Target: ABC-three component system middle component 6, from Acinetobacter (the sequence may be one domain of it): MLILTERNPDNSLYYLGSRVITFFYENNQEFYITELYSLISQEINLPFHRFILTLDWLFMLGIISDSHSGKVSLCI
Starting antibody, heavy and light variable domains, numbered sequentially along each chain: VH: EVQLVESGGGLVQPKGSLKLSCAASGFTFSNHAMNWVRQAPGKGLEWVARIMYEIDNYVTYYADSVKDRFTISRDDSQSMLYLQMNNLKTEDTAMYYCVRSSVSYWGQGTSVTVSS VL: DIQMTQSPASLSASVGETVTITCRASGNIFIELAWFQQKQGKSPQLLVYNAGFLGDGVPSRFSGSGSGTQYSLKINSLQPEDFGSYYCQHDGDDSLTFGGGTKLEIK

In silico complex, binder last:
């Protein structure tokens, strides 16, 4: 198969990551993962599997972190 | 608020052509895949076509019933979605809706009647 | 790919009753499911997105729930304006998939 039916992962993660970061700056709060997903879905077309990959990438970069309450937030 | 306004519907003969338009506002159009969905009189909802957005290279998808006859396109600079319908058949008679993907909002629809 | 089986196909209930409409997916859809109301002669209107989140301006008597392959729309204390058709929708990678619809008639 020479034509991809799936989205390009590298472009997706970079762009979607920037949108997630911007969302956190604009809201400055913690979210549960499903809560965050539902809010970001209002702003950008985002399949759930891509959202999870995007969060994993941001966790690996140290841009977001989890809290003891099971929420995610922007690292200061 | 999200608004989608369809236009371009009408009465057309079999084998004719129509081009539908959808004007979008109230959201960042370029961040969403867009769809056309139709509803024949007294029937349920039928997905027709989808066009992705920039990060997916604007890949398009079509229902088998319209493949090779319909072409979906978009203009992100004008926040416009289009559906070029060629070689129309009587079974294409329906209300056509512009539908945003992800959190789906619907336009009011534009009516297409294919009749001899 | 994903098929949506919606039930019941039709439903009659009295004002003030509580009704539940269900939608079953042929595979896991990870809460990517919406519910719409369509009144006679009108376009579909969003009720619920991502399984359980109400659309803007939707009365709280509507609620959605579910995960995996099983999803429900619940309407508490039915009102006369709730008459119409209801559809579930999955927003997949390639396309939108719809349930067959539920026609709700108010007695």
């Amino acid at each position: 198969m020479l034509i991809l039916t799936e989205r390009n992962p590298d472009n997706s993660l970079y762009y979607l990551g920037s949108r997630v970061i911007t969302f956190f700056y604009e809201n400055n709060q913690e979210f549960y993962i499903t809560e965050l997903y539902s809010l970001i879905s209002q702003e950008i077309n985002l399949p759930f599997h891509r959202f999870i990959l995007t969060l994993d990438w941001l966790f690996m970069l140290g841009i977001i972190s989890d809290s003891h309450s099971g929420k995610v937030s922007l690292c200061i | 608020e999200v608004q989608l306004v369809e236009s371009g519907g009408g009465l057309v003969q079999p084998k004719g052509s129509l081009k539908l338009s959808c004007a979008a506002s109230g959201f960042t159009f370029s961040n969403h895949a867009m769809n056309w969905v139709r509803q024949a009189p007294g029937k349920g909802l039928e997905w027709v076509a989808r066009i992705m957005y920039e990060i997916d290279n604007y890949v398009t998808y079509y229902a088998d019933s319209v493949k090779d006859r319909f072409t979906i396109s978009r203009d992100d600079s004008q926040s416009m979605l289009y559906l070029q319908m060629n070689n129309l058949k009587t079974e294409d008679t329906a209300m056509y809706y512009c539908v945003r993907s992800s959190v789906s909002y619907w336009g009011q629809g534009t009516s297409v009647t294919v009749s001899s | 790919d994903i098929q949506m089986t919606q039930s019941p196909a039709s439903l009659s209930a009295s004002v003030g009753e509580t009704v539940t409409i269900t939608c079953r997916a042929s595979g896991n859809i990870f809460i990517e499911l919406a519910w719409f109301q369509q009144k006679q002669g009108k376009s579909p209107q969003l009720l619920v997105y991502n399984a359980g989140f109400l659309g803007d301006g939707v009365p709280s008597r509507f609620s959605g729930s579910g995960s995996g392959t099983q999803y429900s729309l619940k309407i508490n204390s039915l009102q006369p304006e709730d008459f119409g058709s209801y559809y579930c929708q999955h927003d997949g990678d390639d396309s939108l998939t719809f349930g067959g619809g539920t026609k709700l008639e108010i007695k």

The structures and the outcomes below were all computed, not measured: each effect came from comparing how a structure prediction model scored the interfaces.

## Light G92D

The first variant carried one substitution in the third light-chain loop, CDR-L3. Light G92 had no steady contact with the target, so the change put an acidic side chain where there had been none, at a position that was not touching anything.

The variant was thought to leave this binder just as able to bind the target, and the template stayed as it was. Light D92 made no steady contact either. A charge with no partner in reach probably had little to add or to spoil.

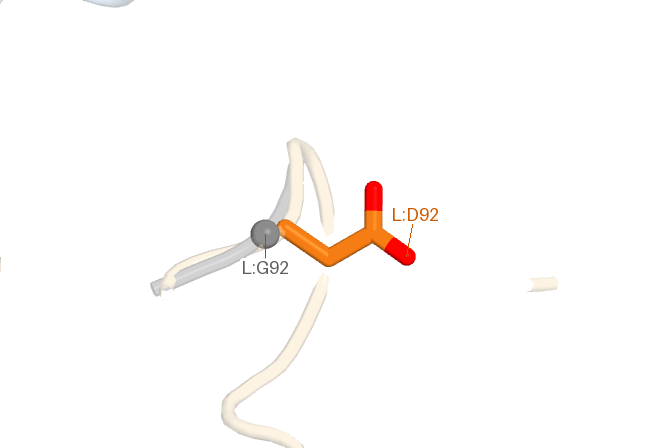
Close-up of light G92D, with the old side chain in gray and the new one in orange; target residues would be blue, but none is close enough to be drawn. Only one of the repeated predictions is pictured each time, with dashes for its possible hydrogen bonds; some don't hold up in repeat predictions, and the text doesn't count them.

## Heavy H32Y with heavy I55E

Two heavy-chain substitutions were made together. H32, in CDR-H1, used its side chain to hydrogen-bond the backbone of target E43 and packed against target I44 and N45. I55, in CDR-H2, packed against target S12, Y15 and L16.

This variant was predicted to associate less readily with the target than the template did, so it was dropped. The model gave no dependable placement for it, and its new contacts cannot be described. One plausible factor is that glutamate put a charge where a greasy side chain had been packing, but the pair was never separated, and H32Y may have contributed.

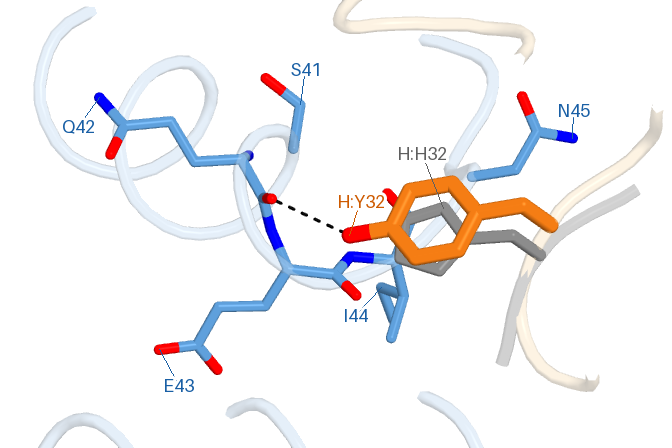
Close-up of heavy H32Y, with target residues S41, Q42, E43, I44 and N45.

## Heavy N31D with light Y49R and light F53L

Heavy N31, in CDR-H1, hydrogen-bonded target Y15, packed on target I44 and paired backbone to backbone with target N45. Light Y49, a framework residue, packed on target S38 and Q42 and hydrogen-bonded Q42. Light F53, in CDR-L2, packed on target S38.

Against the target, the variant was computed to perform on par with the template, which was kept. Heavy D31 held all the contacts of N31 and added a salt bridge to target R19. Light R49 kept only a hydrogen bond to the backbone of S38, and light L53 lost steady contact. A charge pair gained on the heavy chain may have offset the contacts lost on the light chain.

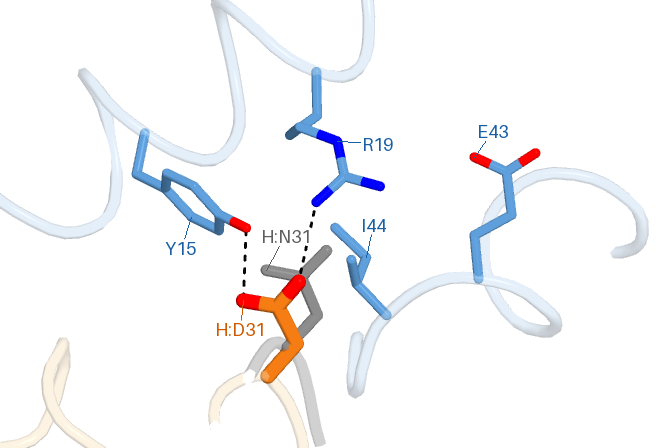
Close-up of heavy N31D, with target residues Y15, R19, E43 and I44.

## Heavy H32F with light F53W

Heavy H32 and light F53 were still as in the starting antibody: the histidine bonded to the backbone of target E43 and packed on I44 and N45, while the phenylalanine packed on S38. Here one aromatic side chain became fully nonpolar and the other became larger.

The variant was thought to leave this binder better able to bind the target, and it became the new template. Heavy F32 gave up the hydrogen bond but packed on E43, I44 and N45. Light W53 reached target T34, Y37 and F48. The whole pose shifted, with light E32 gaining hydrogen bonds to H49 and heavy N31 losing its bond to Y15. More aromatic packing is a likely reason, though the two substitutions cannot be ranked against each other.

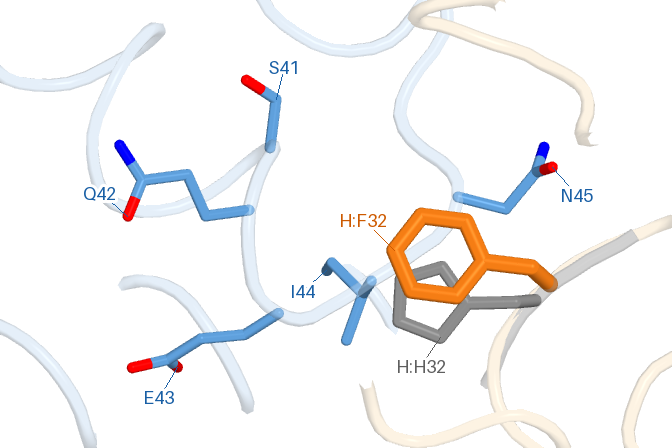
Close-up of heavy H32F, with target residues S41, Q42, E43, I44 and N45.

## Heavy A33H with heavy V59H

Heavy A33, in CDR-H1, met the target only through its backbone, which hydrogen-bonded N45. Heavy V59, in CDR-H2, had no steady contact. Both became histidine.

The variant was predicted to associate as readily as the template, which was retained. H33 kept the backbone bond and also packed its ring on N45, while H59 still touched nothing steadily. The extra packing on a single polar residue was perhaps too small a gain to register.

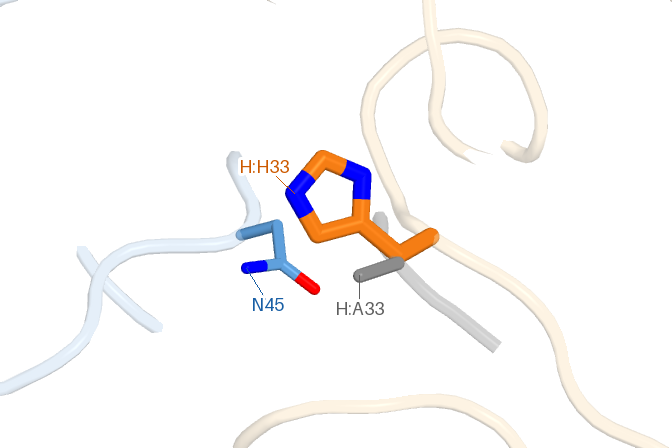
Close-up of heavy A33H, with target residue N45.

## Heavy A33R

The same position was changed again, this time alone. Alanine offered the target little beyond its backbone bond to N45; arginine brought a long, positively charged side chain.

Against the target, this variant was computed to perform better than the template, and it took over that role. R33 formed a salt bridge with target D10 and packed on N45. Around it, heavy Y53 also turned to D10, heavy M52 packed on target N8, and heavy D56 lost its salt bridge with target R7. Because the substitution stood alone, the predicted gain belongs to it, and the new pairing of opposite charges is the likeliest source.

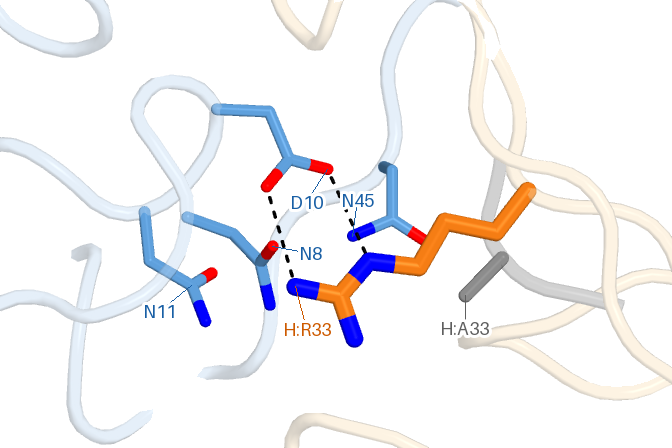
Close-up of heavy A33R, with target residues N8, D10, N11 and N45.

## Heavy N31D with heavy I55W

In this template, heavy N31 hydrogen-bonded the backbone of target E43 and packed on I44, while heavy I55 packed on target P9, D10 and Y15. The variant placed an acid at 31 and a large aromatic at 55.

It was thought to leave this binder better able to bind the target, and it was carried forward. The pose shifted again. D31 bonded Y15, formed a salt bridge with R19, packed on Y15 and I44 and paired backbone to backbone with N45. W55 packed on S12, Y15 and I44. Heavy R33 let go of D10 and hydrogen-bonded N45 instead. Charge pairing at 31 and a broader nonpolar surface at 55 both fit the result, but neither was tested alone.

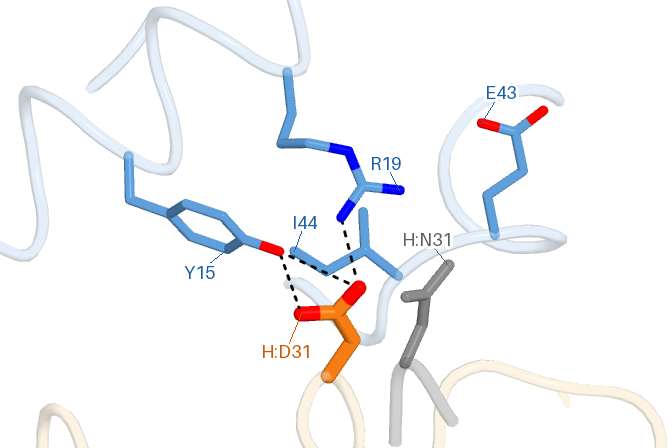
Close-up of heavy N31D, with target residues Y15, R19, E43 and I44.

## Heavy F32Q with light N50I

Heavy F32 packed on target E43, I44 and N45. Light N50, in CDR-L2, packed on target Y37 and hydrogen-bonded S38 and S41. One substitution swapped a nonpolar ring for a polar chain; the other did roughly the reverse, trading an amide for a greasy side chain.

The variant was predicted to associate far less readily than the template, which stayed in place. Q32 bonded the backbone of E43 but lost the packing. I50 still packed, on Y37 and S38, but lost both hydrogen bonds. Each side chain seems mismatched to what it faced, and the damage cannot be divided between them.

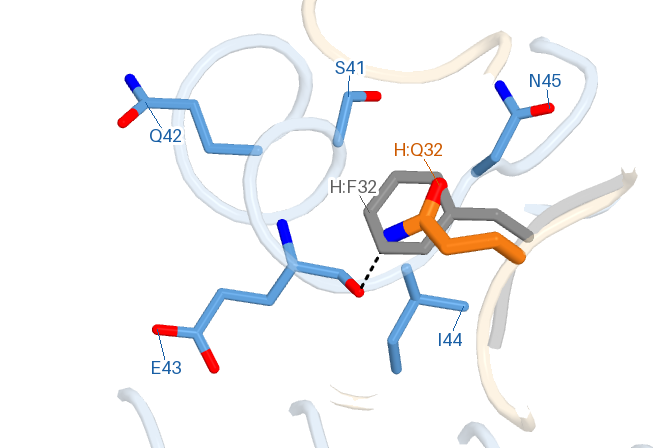
Close-up of heavy F32Q, with target residues S41, Q42, E43, I44 and N45.

## Heavy S102G with light F30L

Heavy S102, in CDR-H3, hydrogen-bonded target N45 through its backbone. Light F30, in CDR-L1, packed on target F48.

Against the target, the variant was computed to perform on par with the template, which did not change. G102 was left with only slight contact with N45, while L30 still packed on F48. Leucine is also nonpolar, which may be why the swap cost little.

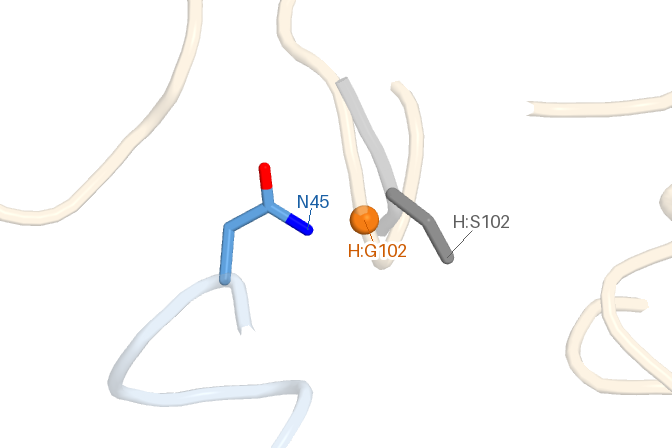
Close-up of heavy S102G, with target residue N45.

## Heavy F32S

Here heavy F32, with its packing on target E43, I44 and N45, was replaced on its own by a small polar serine.

The variant was thought to leave this binder far less able to bind the target, and it was set aside. S32 made only marginal contact with N45, and the neighboring D31 lost its packing on I44. With no other substitution present, the predicted loss traces to position 32, most likely to the missing nonpolar ring.

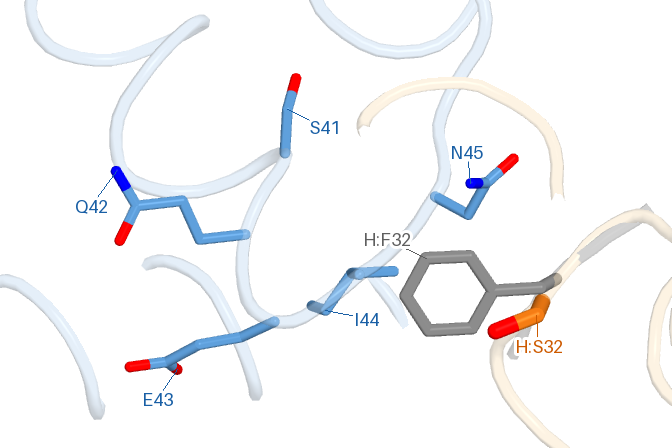
Close-up of heavy F32S, with target residues S41, Q42, E43, I44 and N45.

## Light W53F

Light W53 by now packed on target E35, S38 and L39 and hydrogen-bonded S38. This single substitution restored the phenylalanine of the starting antibody.

The variant was predicted to associate as readily as the template, which was kept. F53 packed on S38 alone. Contacts were lost without a predicted penalty, so tryptophan's extra reach was apparently not essential here.

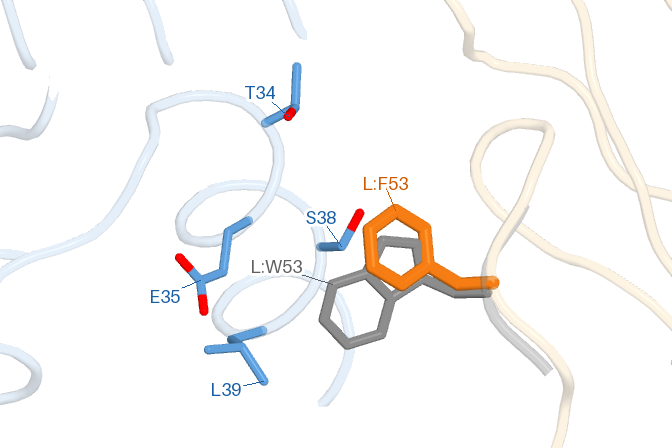
Close-up of light W53F, with target residues T34, E35, S38 and L39.

## Heavy Y53H with heavy S102L

Heavy Y53, in CDR-H2, hydrogen-bonded the backbone of target N45 and packed on that residue. Heavy S102 contributed its backbone bond to N45.

Against the target, this variant was computed to perform far worse than the template, which remained. H53 kept its hydrogen bond but not its packing, and L102 kept its backbone bond. So modest a change in contacts does not explain so large a predicted loss, nor does it show which substitution was responsible.

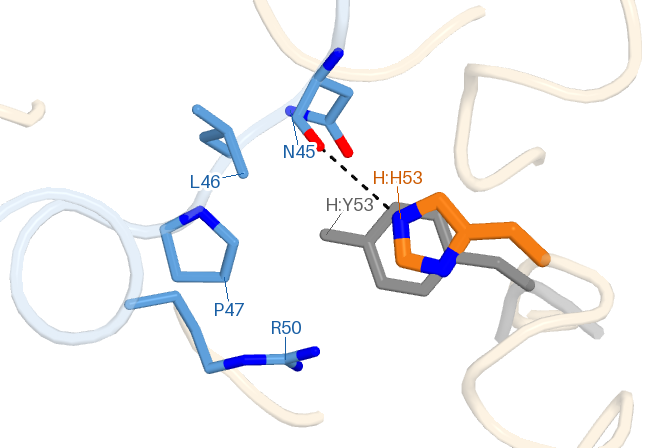
Close-up of heavy Y53H, with target residues N45, L46, P47 and R50.

## Heavy F32Y with light I31V and light D93Y

Heavy F32 packed on target E43, I44 and N45. Light I31, in CDR-L1, lightly touched target T34 and Y37, and light D93, in CDR-L3, lightly touched target H49.

The variant was thought to leave this binder far less able to bind the target, and it was not adopted. The model could not place it reliably, so there are no new contacts to interpret. Tyrosine would bring a polar hydroxyl to a spot where phenylalanine had packed, but with three substitutions at once the cause stays open.

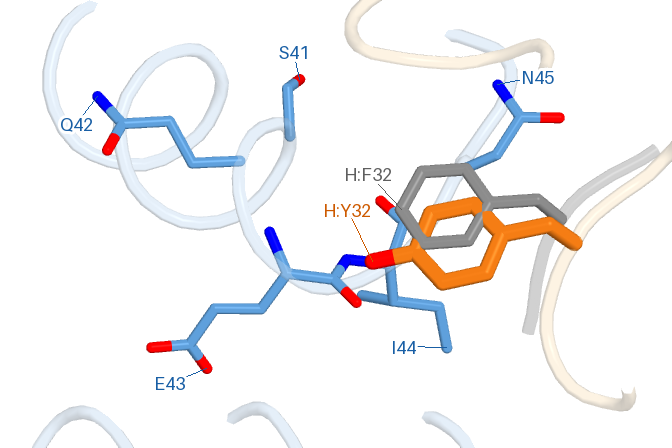
Close-up of heavy F32Y, laid onto the earlier design's pose, with target residues S41, Q42, E43, I44 and N45.

## Heavy S101P with light F30I and light G52N

Heavy S101, in CDR-H3, packed on target N45. Light F30 packed on target F48, and light G52, in CDR-L2, had no steady contact.

The variant was predicted to associate more readily than the template, and it replaced it. P101 still packed on N45, I30 still packed on F48, and N52 touched nothing steadily. The changes appeared nearby: light I31 packed on F48, light D91 hydrogen-bonded N45, and heavy V103 paired backbone to backbone with target S41, while light E32 lost its bond to Y37. The direct contacts hardly changed, so the reason for the gain is unclear and is shared among the three.

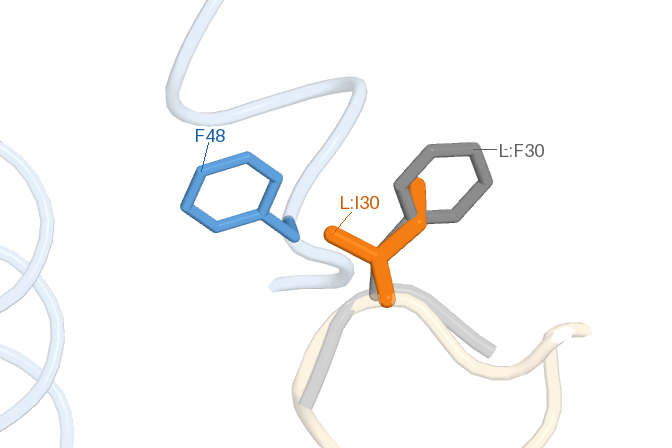
Close-up of light F30I, with target residue F48.

## Heavy D56A with light N50S

Heavy D56, in CDR-H2, formed a salt bridge with target R50. Light N50 packed on target Y37 and hydrogen-bonded S38 and S41.

Against the target, the variant was computed to perform far worse than the template, which was retained. A56 had no steady contact, and S50 kept only the bond to S38. Losing a charge pair is a likely part of the cause, with the shorter side chain at light 50 perhaps adding to it.

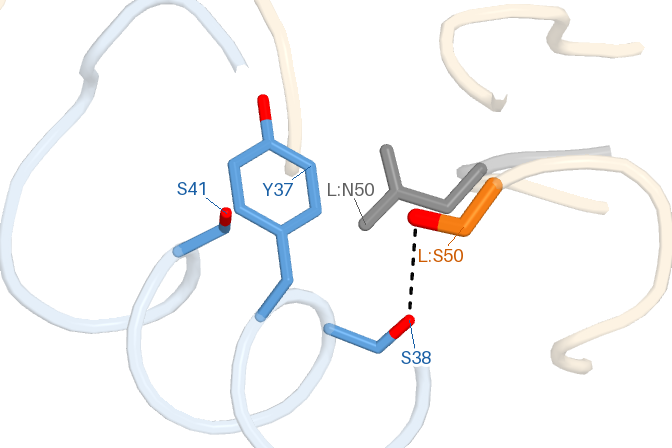
Close-up of light N50S, with target residues Y37, S38 and S41.

## Heavy P101Q with light E32M

Heavy P101 packed on target N45. Light E32, in CDR-L1, hydrogen-bonded the backbone of target F48.

The variant was thought to leave this binder far less able to bind the target, and the template stood. No trustworthy placement emerged, so the new contacts are unknown. Methionine cannot supply glutamate's charged, hydrogen-bonding group, which may matter, but P101Q could be equally to blame.

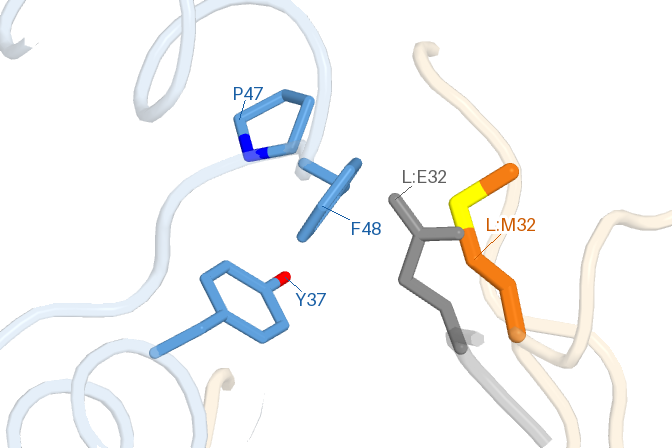
Close-up of light E32M, laid onto the earlier design's pose, with target residues Y37, P47 and F48.

## The final design

The best design overall was the variant with heavy S101P, light F30I and light G52N, built on the substitutions carried forward before it. It was predicted to bind far better than the starting antibody.

Final antibody, heavy and light variable domains: VH: EVQLVESGGGLVQPKGSLKLSCAASGFTFSDFRMNWVRQAPGKGLEWVARIMYEWDNYVTYYADSVKDRFTISRDDSQSMLYLQMNNLKTEDTAMYYCVRPSVSYWGQGTSVTVSS VL: DIQMTQSPASLSASVGETVTITCRASGNIIIELAWFQQKQGKSPQLLVYNANWLGDGVPSRFSGSGSGTQYSLKINSLQPEDFGSYYCQHDGDDSLTFGGGTKLEIK

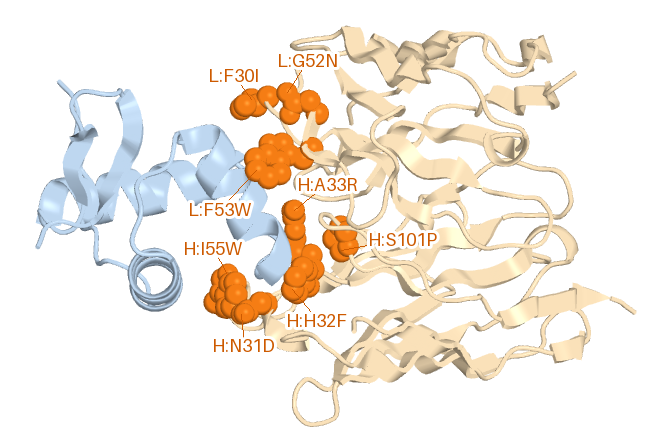
The whole final complex, with the target in pale blue, the binder in pale orange, and the side chains that differ from the start as orange spheres.

## What this target wants from a binder

The predictions favor a nonpolar aromatic at heavy 32, against target E43, I44 and N45. Phenylalanine served best; serine alone was enough for a large predicted loss, and glutamine and tyrosine fared badly in company with other changes. Heavy 55 also favors a large nonpolar side chain, such as tryptophan, near target S12 and Y15, and a charge there looks risky.

Charge matters on the heavy chain. An acid at 31 can pair with target R19, and the acid at 56 with target R50. Arginine at 33 was the clearest single gain, although its partner moved from D10 to N45 as the pose shifted. Tyrosine at 53 is best left alone, though its one replacement was tested alongside another.

On the light chain, the predictions favor keeping asparagine at 50, facing target Y37, S38 and S41, and glutamate at 32, near F48; both cautions rest on paired substitutions. Position 30 needs only something nonpolar against F48, since phenylalanine, leucine and isoleucine all packed there. Position 53 is tolerant: tryptophan and phenylalanine were predicted to do equally well.

What to avoid, then, is polar replacement of the packing residues and removal of the charged ones. Light 92, which touched nothing, offered little to gain.